# Minibinder design review: a bacterial UmuC domain-containing protein

The target was a bacterial UmuC domain-containing protein.

Target sequence: MIGLLDCNNFYVSCERLFDPKLLEKPVVILSNNDGCVISRSEEAKQIGIKMGEPFFKLKKFIIDHNISVLSSNYSFYGDISNRIMNILKKSLPIVEVYSIDEAFFILDIKNQRDDFGHKLAKKILKWTGIPVSIGLAKTKTLAKIANRVIKKKTPVPLLKNR

Starting binder sequence: DDDDDDDDFTPEEKKLLKKYEKVLDEYFDKLKKVFKKGKKIKKKVKKQLEKGLKKYLNAEEVKVDIYKSDETKSLFVNIFYDDEELIFSIQLQ

The two are predicted to dock like this:
Amino acid sequence: MIGLLDCNNFYVSCERLFDPKLLEKPVVILSNNDGCVISRSEEAKQIGIKMGEPFFKLKKFIIDHNISVLSSNYSFYGDISNRIMNILKKSLPIVEVYSIDEAFFILDIKNQRDDFGHKLAKKILKWTGIPVSIGLAKTKTLAKIANRVIKKKTPVPLLKNR
Amino acid sequence: DDDDDDDDFTPEEKKLLKKYEKVLDEYFDKLKKVFKKGKKIKKKVKKQLEKGLKKYLNAEEVKVDIYKSDETKSLFVNIFYDDEELIFSIQLQ
């Protein structure tokens, strides 16, 4: 089986690690200074903020909904990504890092109800504070589809279980 | 946000995604509603999902195993193709 790990709301989740004021509220991360939205909390998605929206179009909306707006910190996100990827590489024989927040891996499932992916997601959350989703499938394409379906079907605020 | 992006899908992959989404969207919302209400997942829903997947995937046999994990209180769907090969494991909640 091929697994695909995807970090949920990755940049927002990173920023929430050290700023508890960002928990349970709408948060957006901008590409640069006054750029475009590159990450959204689930609360921000629910009130209608779209990926890629320019900041200047959101000014009224930000005030009306008390939205937290942050500039990106890619060095920080890179550090957290490396920690997650190292947990994967220590837990699994074959890992292919795909992006800052995604990795493919190989898993040999011996039991039809093997919850290894679930346990791994829980371990990553416990050790890094970052919620992740893991899709398991026969091929990379099916694993990508699994993660896409999970993303659309699982609006879960996992950060409460710290 | 990486969660919403379609950037890595080829035209063939998008076509395949449409087939799975069409079937899964219809039944996964039903499963999540039953799970949120704390009700038992009925054999009828499992059989309907198996039938839909067989039709869309042009498969000879499809088996679906739906279960709850006590550790995370999550709902899982495992999909098996033709010869009991696990092809898909999805955590819904």
């Amino acid at each position: 089986m091929i697994g695909l790990l995807d970090c949920n709301n990755f940049y927002v989740s990173c920023e929430r690690l050290f700023d508890p004021k960002l928990l349970e509220k709408p948060v957006v991360i901008l590409s640069n200074n006054d750029g475009c939205v590159i990450s959204r909390s689930e609360e921000a998605k629910q009130i209608g903020i779209k990926m890629g929206e320019p900041f200047f179009k959101l000014k009224k909306f930000i005030i009306d909904h008390n939205i937290s707006v942050l500039s990106s910190n890619y060095s920080f996100y890179g550090d957290i990504s490396n920690r997650i990827m190292n947990i994967l590489k220590k837990s699994l024989p074959i890992v292919e890092v795909y992006s800052i927040d995604e990795a493919f891996f190989i898993l040999d499932i011996k039991n039809q109800r093997d919850d290894f992916g679930h346990k791994l997601a829980k371990k990553i959350l416990k050790w890094t504070g970052i919620p992740v989703s893991i899709g398991l499938a026969k091929t990379k394409t099916l694993a990508k589809i699994a993660n896409r379906v999970i993303k659309k079907k699982t609006p879960v605020p996992l950060l409460k279980n710290r | 946000d990486d969660d919403d992006d379609d950037d890595d899908f080829t035209p063939e992959e998008k076509k395949l995604l449409k087939k799975y989404e069409k079937v899964l969207d219809e039944y996964f919302d039903k499963l999540k509603k039953v799970f949120k209400k704390g009700k038992k997942i009925k054999k009828k829903v499992k059989k309907q999902l198996e039938k839909g997947l067989k039709k869309y995937l042009n498969a000879e046999e499809v088996k679906v195993d739906i279960y709850k994990s006590d550790e995370t209180k999550s709902l899982f769907v495992n999909i098996f193709y033709d010869d009991e090969e696990l092809i898909f494991s999805i955590q819904l909640q």

Every structure and binding outcome described here was computed, not measured.

1. The first candidate carried E13R+Y67I. In the starting binder, Glu13 on the first helix had hydrogen-bonded to target Thr141 and formed a salt bridge with Lys144, while Tyr67 on the first strand lay against target Arg113. The candidate scored below the start, which remained the incumbent. It could not be placed reliably on the target. An arginine facing a lysine may have been repelled, but the two substitutions were not tested separately.

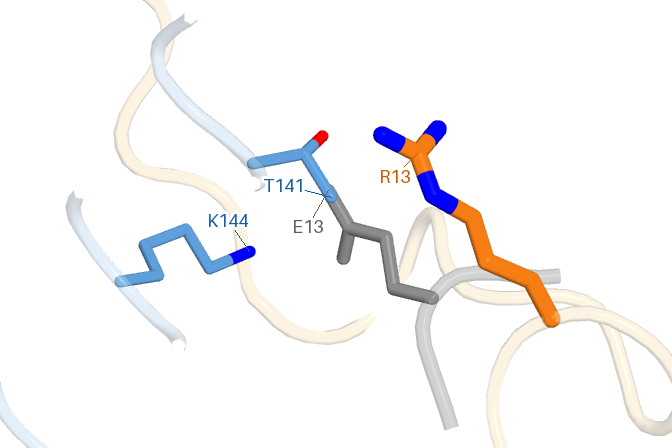
E13R overlaid on the earlier pose near target Thr141 and Lys144, with the old side chain gray, the new one orange and target residues blue. Throughout, dashed lines are the polar contacts of just the one model drawn; the text counts only contacts that most of the models share.

2. F76T replaced a second-strand phenylalanine that only grazed target His118. This candidate was expected to be a stronger binder and became the incumbent. Thr76 made only marginal contact with target Asp115, so direct contacts did not explain the gain. A smaller, polar residue that favors strands may have suited the site better.

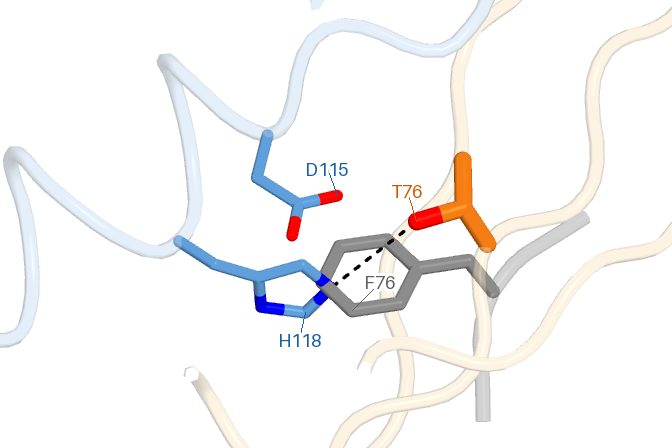
F76T with target Asp115 and His118.

3. Y67F removed the hydroxyl from binder Tyr67, which rested on target Arg113 and hydrogen-bonded to the backbone of Arg113 and Asp114. The result was about level with the incumbent, which stayed. Phe67 kept the Arg113 contact, suggesting that the hydrogen bonds had added little.

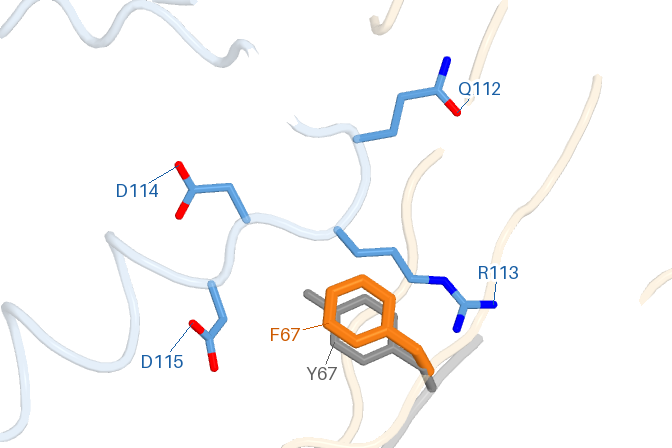
Y67F beside target Gln112, Arg113, Asp114 and Asp115.

4. D65N+F88Y altered two binder strands. Asp65 on the first had formed a salt bridge with target Arg113, and Phe88 on the third had nestled among target Ala137, Leu142, Ile145 and Ala146. The pair scored far below the incumbent and was dropped. No dependable pose emerged. Burying a hydroxyl in a nonpolar patch could have been costly, as could losing the charge pair, but neither cause was isolated.

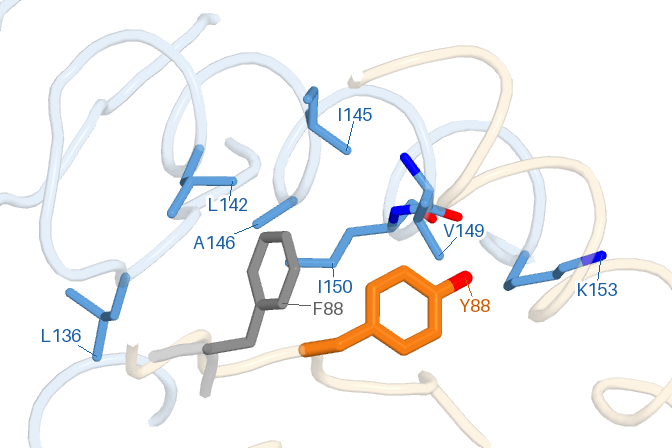
F88Y overlaid on the earlier pose, among target residues including Leu142, Ile145, Ala146 and Val149.

5. L86I changed a third-strand leucine that touched target Met1. It scored above the incumbent and was carried forward. Ile86 now sat against target Ala137, Leu142 and Ala146, and its neighbors shifted too: binder Asp83 gained a backbone hydrogen bond to target Lys138, Glu84 met target Leu142, and Glu85 took over the Met1 contact. Better seating of the strand on this hydrophobic patch probably outweighed the losses, which included the salt bridge from Glu85 to target Lys138 and the contact of binder Leu24 with target Val149.

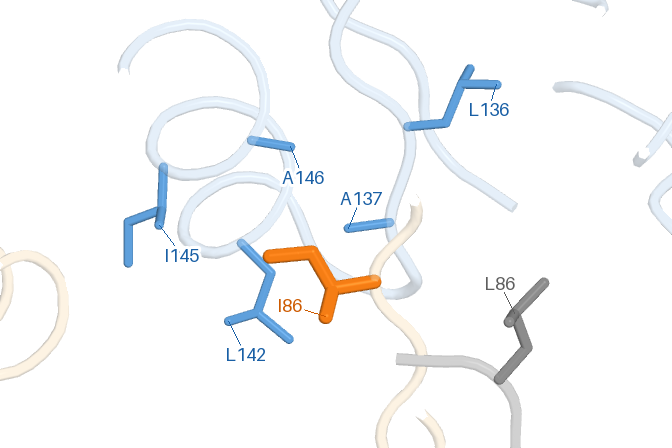
L86I, with the old binder overlaid on the new pose, near target Ala137, Leu142, Ile145 and Ala146.

6. Farther along that strand, Q91L replaced a glutamine that hydrogen-bonded to target His118. The prediction was for a weaker binder, and the incumbent stood. Leu91 still touched His118 but could not form the hydrogen bond. Binder Ile86 gained contact with target Ile145, while binder Tyr20 lost target Leu142. Nonpolar contact from this position apparently did not repay what was given up.

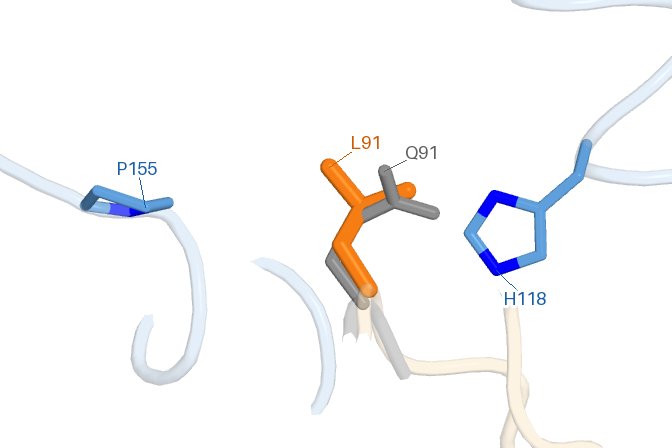
Q91L with target His118 and Pro155.

7. On the binder's first helix, F28T replaced a ring that leaned on target Lys153. The candidate scored below the incumbent and was set aside. Thr28 still reached Lys153, and binder Asp3 gained a salt bridge with target Arg40, so the contacts offered no clear cause. Threonine may have covered less of the lysine's hydrocarbon stem, and it is less comfortable in a helix.

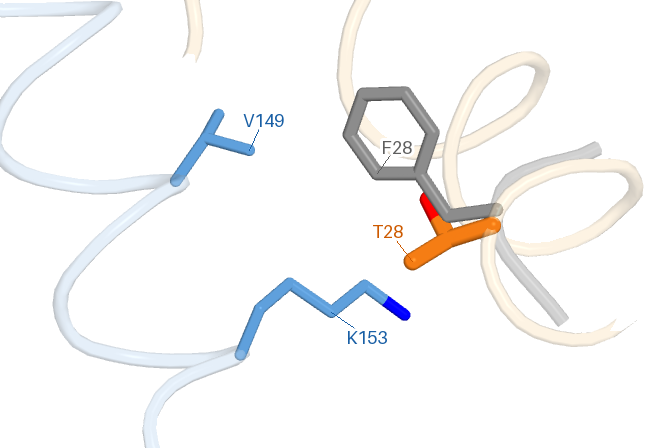
F28T beside target Val149 and Lys153.

8. D4Y fell in the binder's acidic N-terminal tail, where Asp4 had formed a salt bridge with target Arg40. It was expected to be a weaker binder and was not kept. Tyr4 made a backbone hydrogen bond to target Arg148, binder Asp3 took over Arg40, and binder Tyr20 lost target Leu142. Although a neighbor restored the bridge, less negative charge probably suited this basic surface less well.

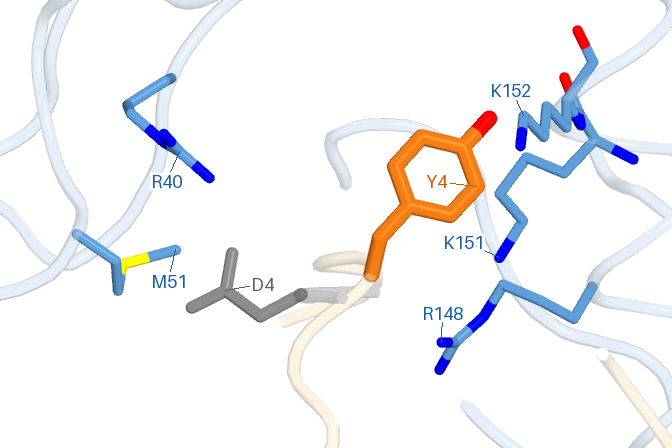
D4Y among target Arg40, Met51, Arg148, Lys151 and Lys152.

9. S89L+Q91P changed two third-strand residues that both hydrogen-bonded to target His118, Ser89 by a backbone bond. This candidate scored far above the incumbent and replaced it. Leu89 fitted against target Gly117, His118, Ile134 and Leu136, and Pro91 met target Thr154. Binder Ser74 picked up a hydrogen bond to His118, while binder Thr72 and Leu24 reached target Lys122 and Val149, respectively. Filling a largely nonpolar site while His118 found another polar partner plausibly explained the gain, though neither substitution could be credited alone.

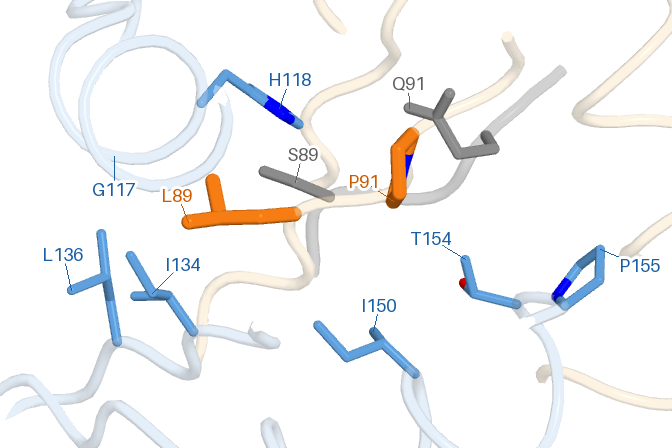
S89L+Q91P with target residues including Gly117, His118, Ile134, Leu136 and Thr154.

10. Y20F+E84N combined a change at helical Tyr20, which touched target Ile145, with one at third-strand Glu84, which touched target Leu142. Predicted binding was essentially unchanged, so the incumbent stayed. Phe20 reached both Leu142 and Ile145, and Asn84 kept Leu142. Among other shifts, binder Glu13 regained its salt bridge with target Lys144 and binder Leu24 lost target Val149. Gains and losses may have cancelled.

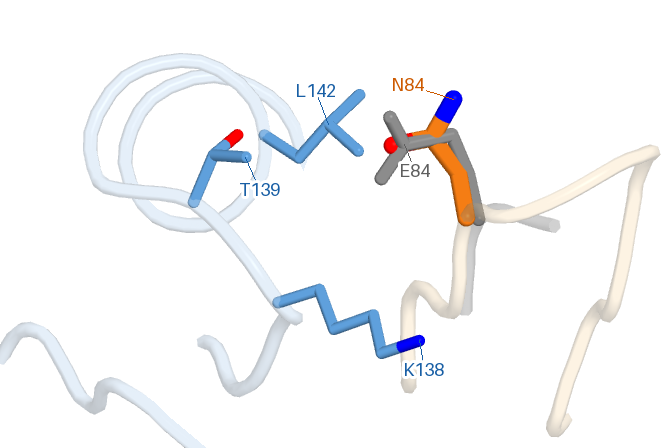
E84N near target Lys138, Thr139 and Leu142.

11. K73E reversed the charge of a second-strand lysine with no persistent target contact. The candidate scored below the incumbent and was discarded. Glu73 likewise found no partner. Far from it, binder Asp5 came close to the like-charged target Glu102, but nothing at the substituted site accounted for the decline.

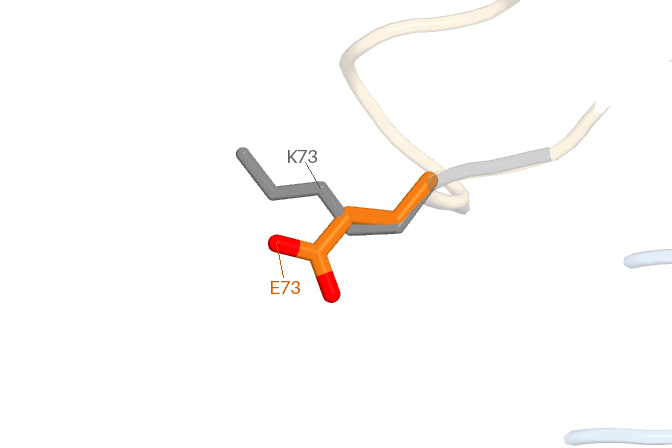
K73E, with no target residue near enough to be drawn.

12. L24M exchanged a first-helix leucine that rested on target Val149. It scored about even with the incumbent and was not adopted. Met24 made the same contact, suggesting that either medium-sized hydrophobic side chain could serve there.

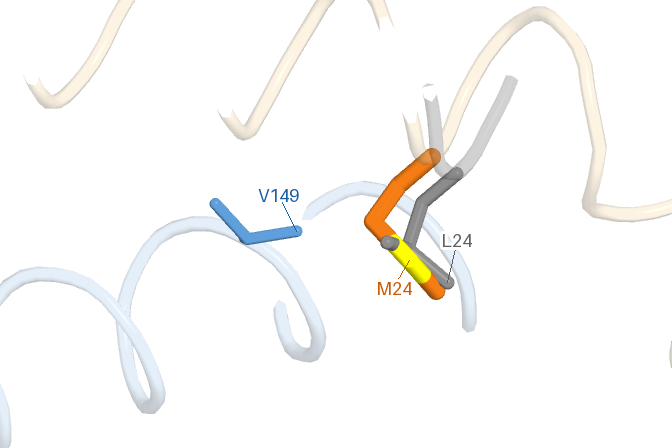
L24M beside target Val149.

13. In F28Y+E84N, the original binder residues had touched target Lys153 and Leu142, respectively. A weaker binder was expected, and the incumbent remained. Tyr28 had no lasting contact with the target, whereas Asn84 stayed on Leu142. Losing the Lys153 contact may have mattered, but its effect could not be separated from that of E84N.

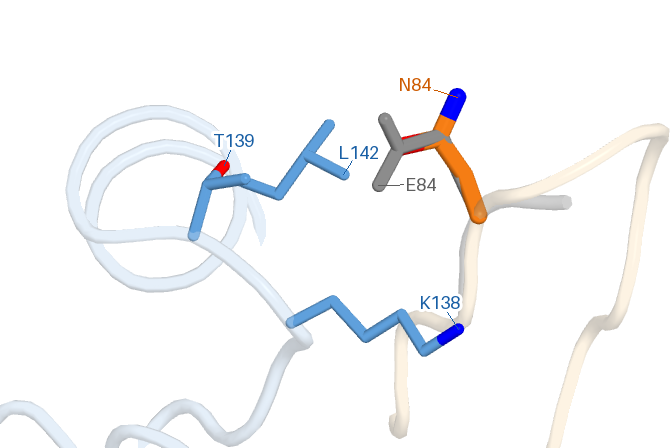
E84N with target Lys138, Thr139 and Leu142.

14. F80S removed a second-strand ring that lay against target Gln112. The candidate was roughly tied with the incumbent, which was retained. Ser80 did not engage the target, and binder Asp6 lost its salt bridge with target Arg148. Both interactions therefore seemed dispensable in this setting.

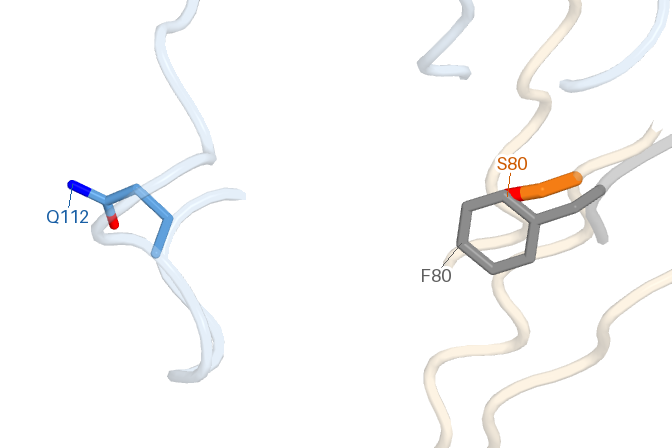
F80S beside target Gln112.

15. F9Q+D83E altered two binder loops. Phe9 had lain across target Lys144 and Arg148, and Asp83 had made a backbone hydrogen bond to target Lys138. The pair was expected to be a much weaker binder and was rejected. Gln9 kept only Arg148, and Glu83 merely brushed Lys138. Binder Asp8 also lost its backbone hydrogen bond to target Lys144, and binder Leu24 left target Val149. Two anchoring points may have loosened at once, with the share of each unknown.

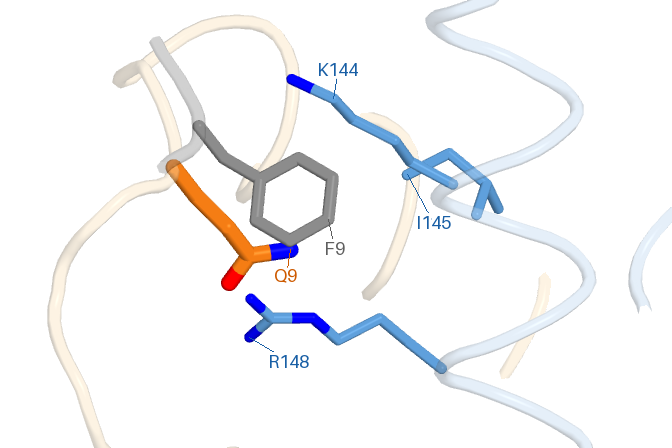
F9Q near target Lys144, Ile145 and Arg148.

16. E84N was next made alone, at the glutamate that touched target Leu142. It scored below the incumbent and was not taken forward. Asn84 held that contact, but despite some gains elsewhere, binder Asp83 lost its backbone hydrogen bond to target Lys138 and binder Leu24 lost target Val149. Glutamate may have helped position the start of the strand. In hindsight, Y20F may have offset this cost in candidate 10, and F28Y need not have caused the decline in candidate 13.

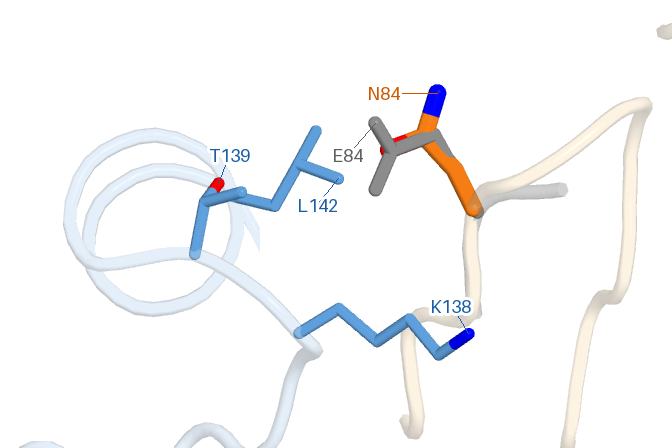
E84N beside target Lys138, Thr139 and Leu142.

17. Y67F returned on the newer incumbent, where Tyr67 hydrogen-bonded to target Gln112 and lay against both Gln112 and Arg113. Expected binding hardly moved, and the tyrosine was kept. Phe67 made no consistent target contact this time, which reinforced the impression that the position contributed little.

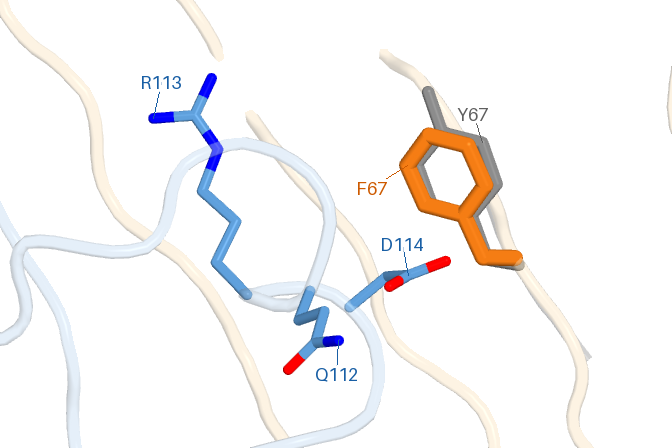
Y67F with target Gln112, Arg113 and Asp114.

18. E84P put proline at the start of the third strand, in place of the glutamate touching target Leu142. This candidate scored far below the incumbent and was dropped. Pro84 moved to target Met1, trading partners with binder Glu85, which moved to Leu142. Backbone hydrogen bonds from binder Asp83 to target Lys138 and from binder Leu75 to target His118 disappeared. Proline restricts the backbone and lacks an amide hydrogen, so here it probably disturbed the strand's alignment with the target.

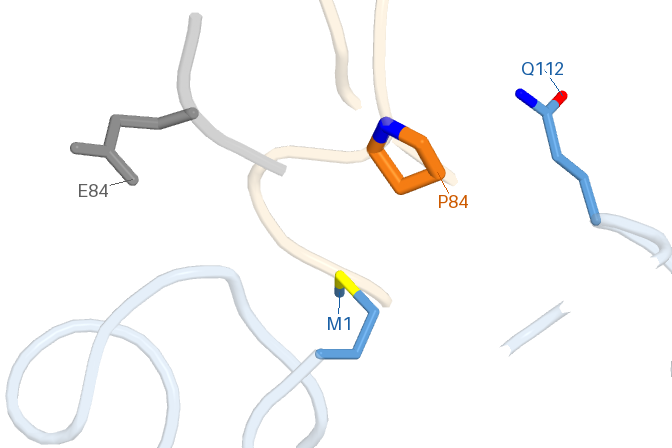
E84P, with the old binder overlaid on the new pose, near target Met1 and Gln112.

The best design overall was candidate 9, carrying F76T+L86I+S89L+Q91P. It was expected to be a much stronger binder than the start, and its interface was modelled with confidence.

Final binder sequence: DDDDDDDDFTPEEKKLLKKYEKVLDEYFDKLKKVFKKGKKIKKKVKKQLEKGLKKYLNAEEVKVDIYKSDETKSLTVNIFYDDEEIIFLIPLQ

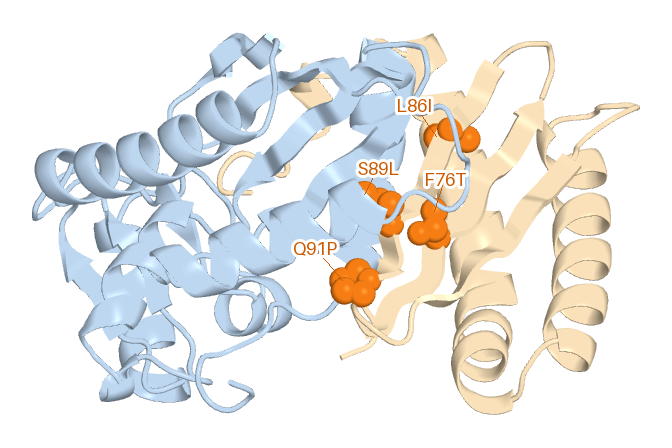
The final complex, with the target pale blue, the binder pale orange and the side chains of F76T+L86I+S89L+Q91P as orange spheres.

The predictions favored a binder strand paired with the target's backbone, Glu85 with target Lys138 and Ile87 with target Leu136, and lined with hydrophobic side chains. Binder Ile86 and Phe88 covered the target patch formed by Ala137, Leu142, Ile145, Ala146, Val149 and Ile150. Leu89, introduced together with Pro91, filled the site beside target Ile134 and Leu136. Small polar residues, binder Ser74 and Thr76, hydrogen-bonded to target His118 in the final model.

On the first helix, the favored design set Leu16, Leu17, Tyr20 and Leu24 against target Ile145 and Val149. Around them, binder Phe9 and Phe28 lay on basic side chains, while the acidic tail, Glu21 and Asp25 paired with target Arg40, Arg148, Lys152 and Lys153. Methionine at binder position 24, phenylalanine at 67 and serine at 80 were tolerated.

The predictions argued against tyrosine at binder position 4, threonine at 28, glutamate at 73, leucine at 91, and asparagine or especially proline at 84. On evidence from paired substitutions only, they also advised caution about a positive charge at 13, loss of the ring at 9 and a hydroxyl at 88.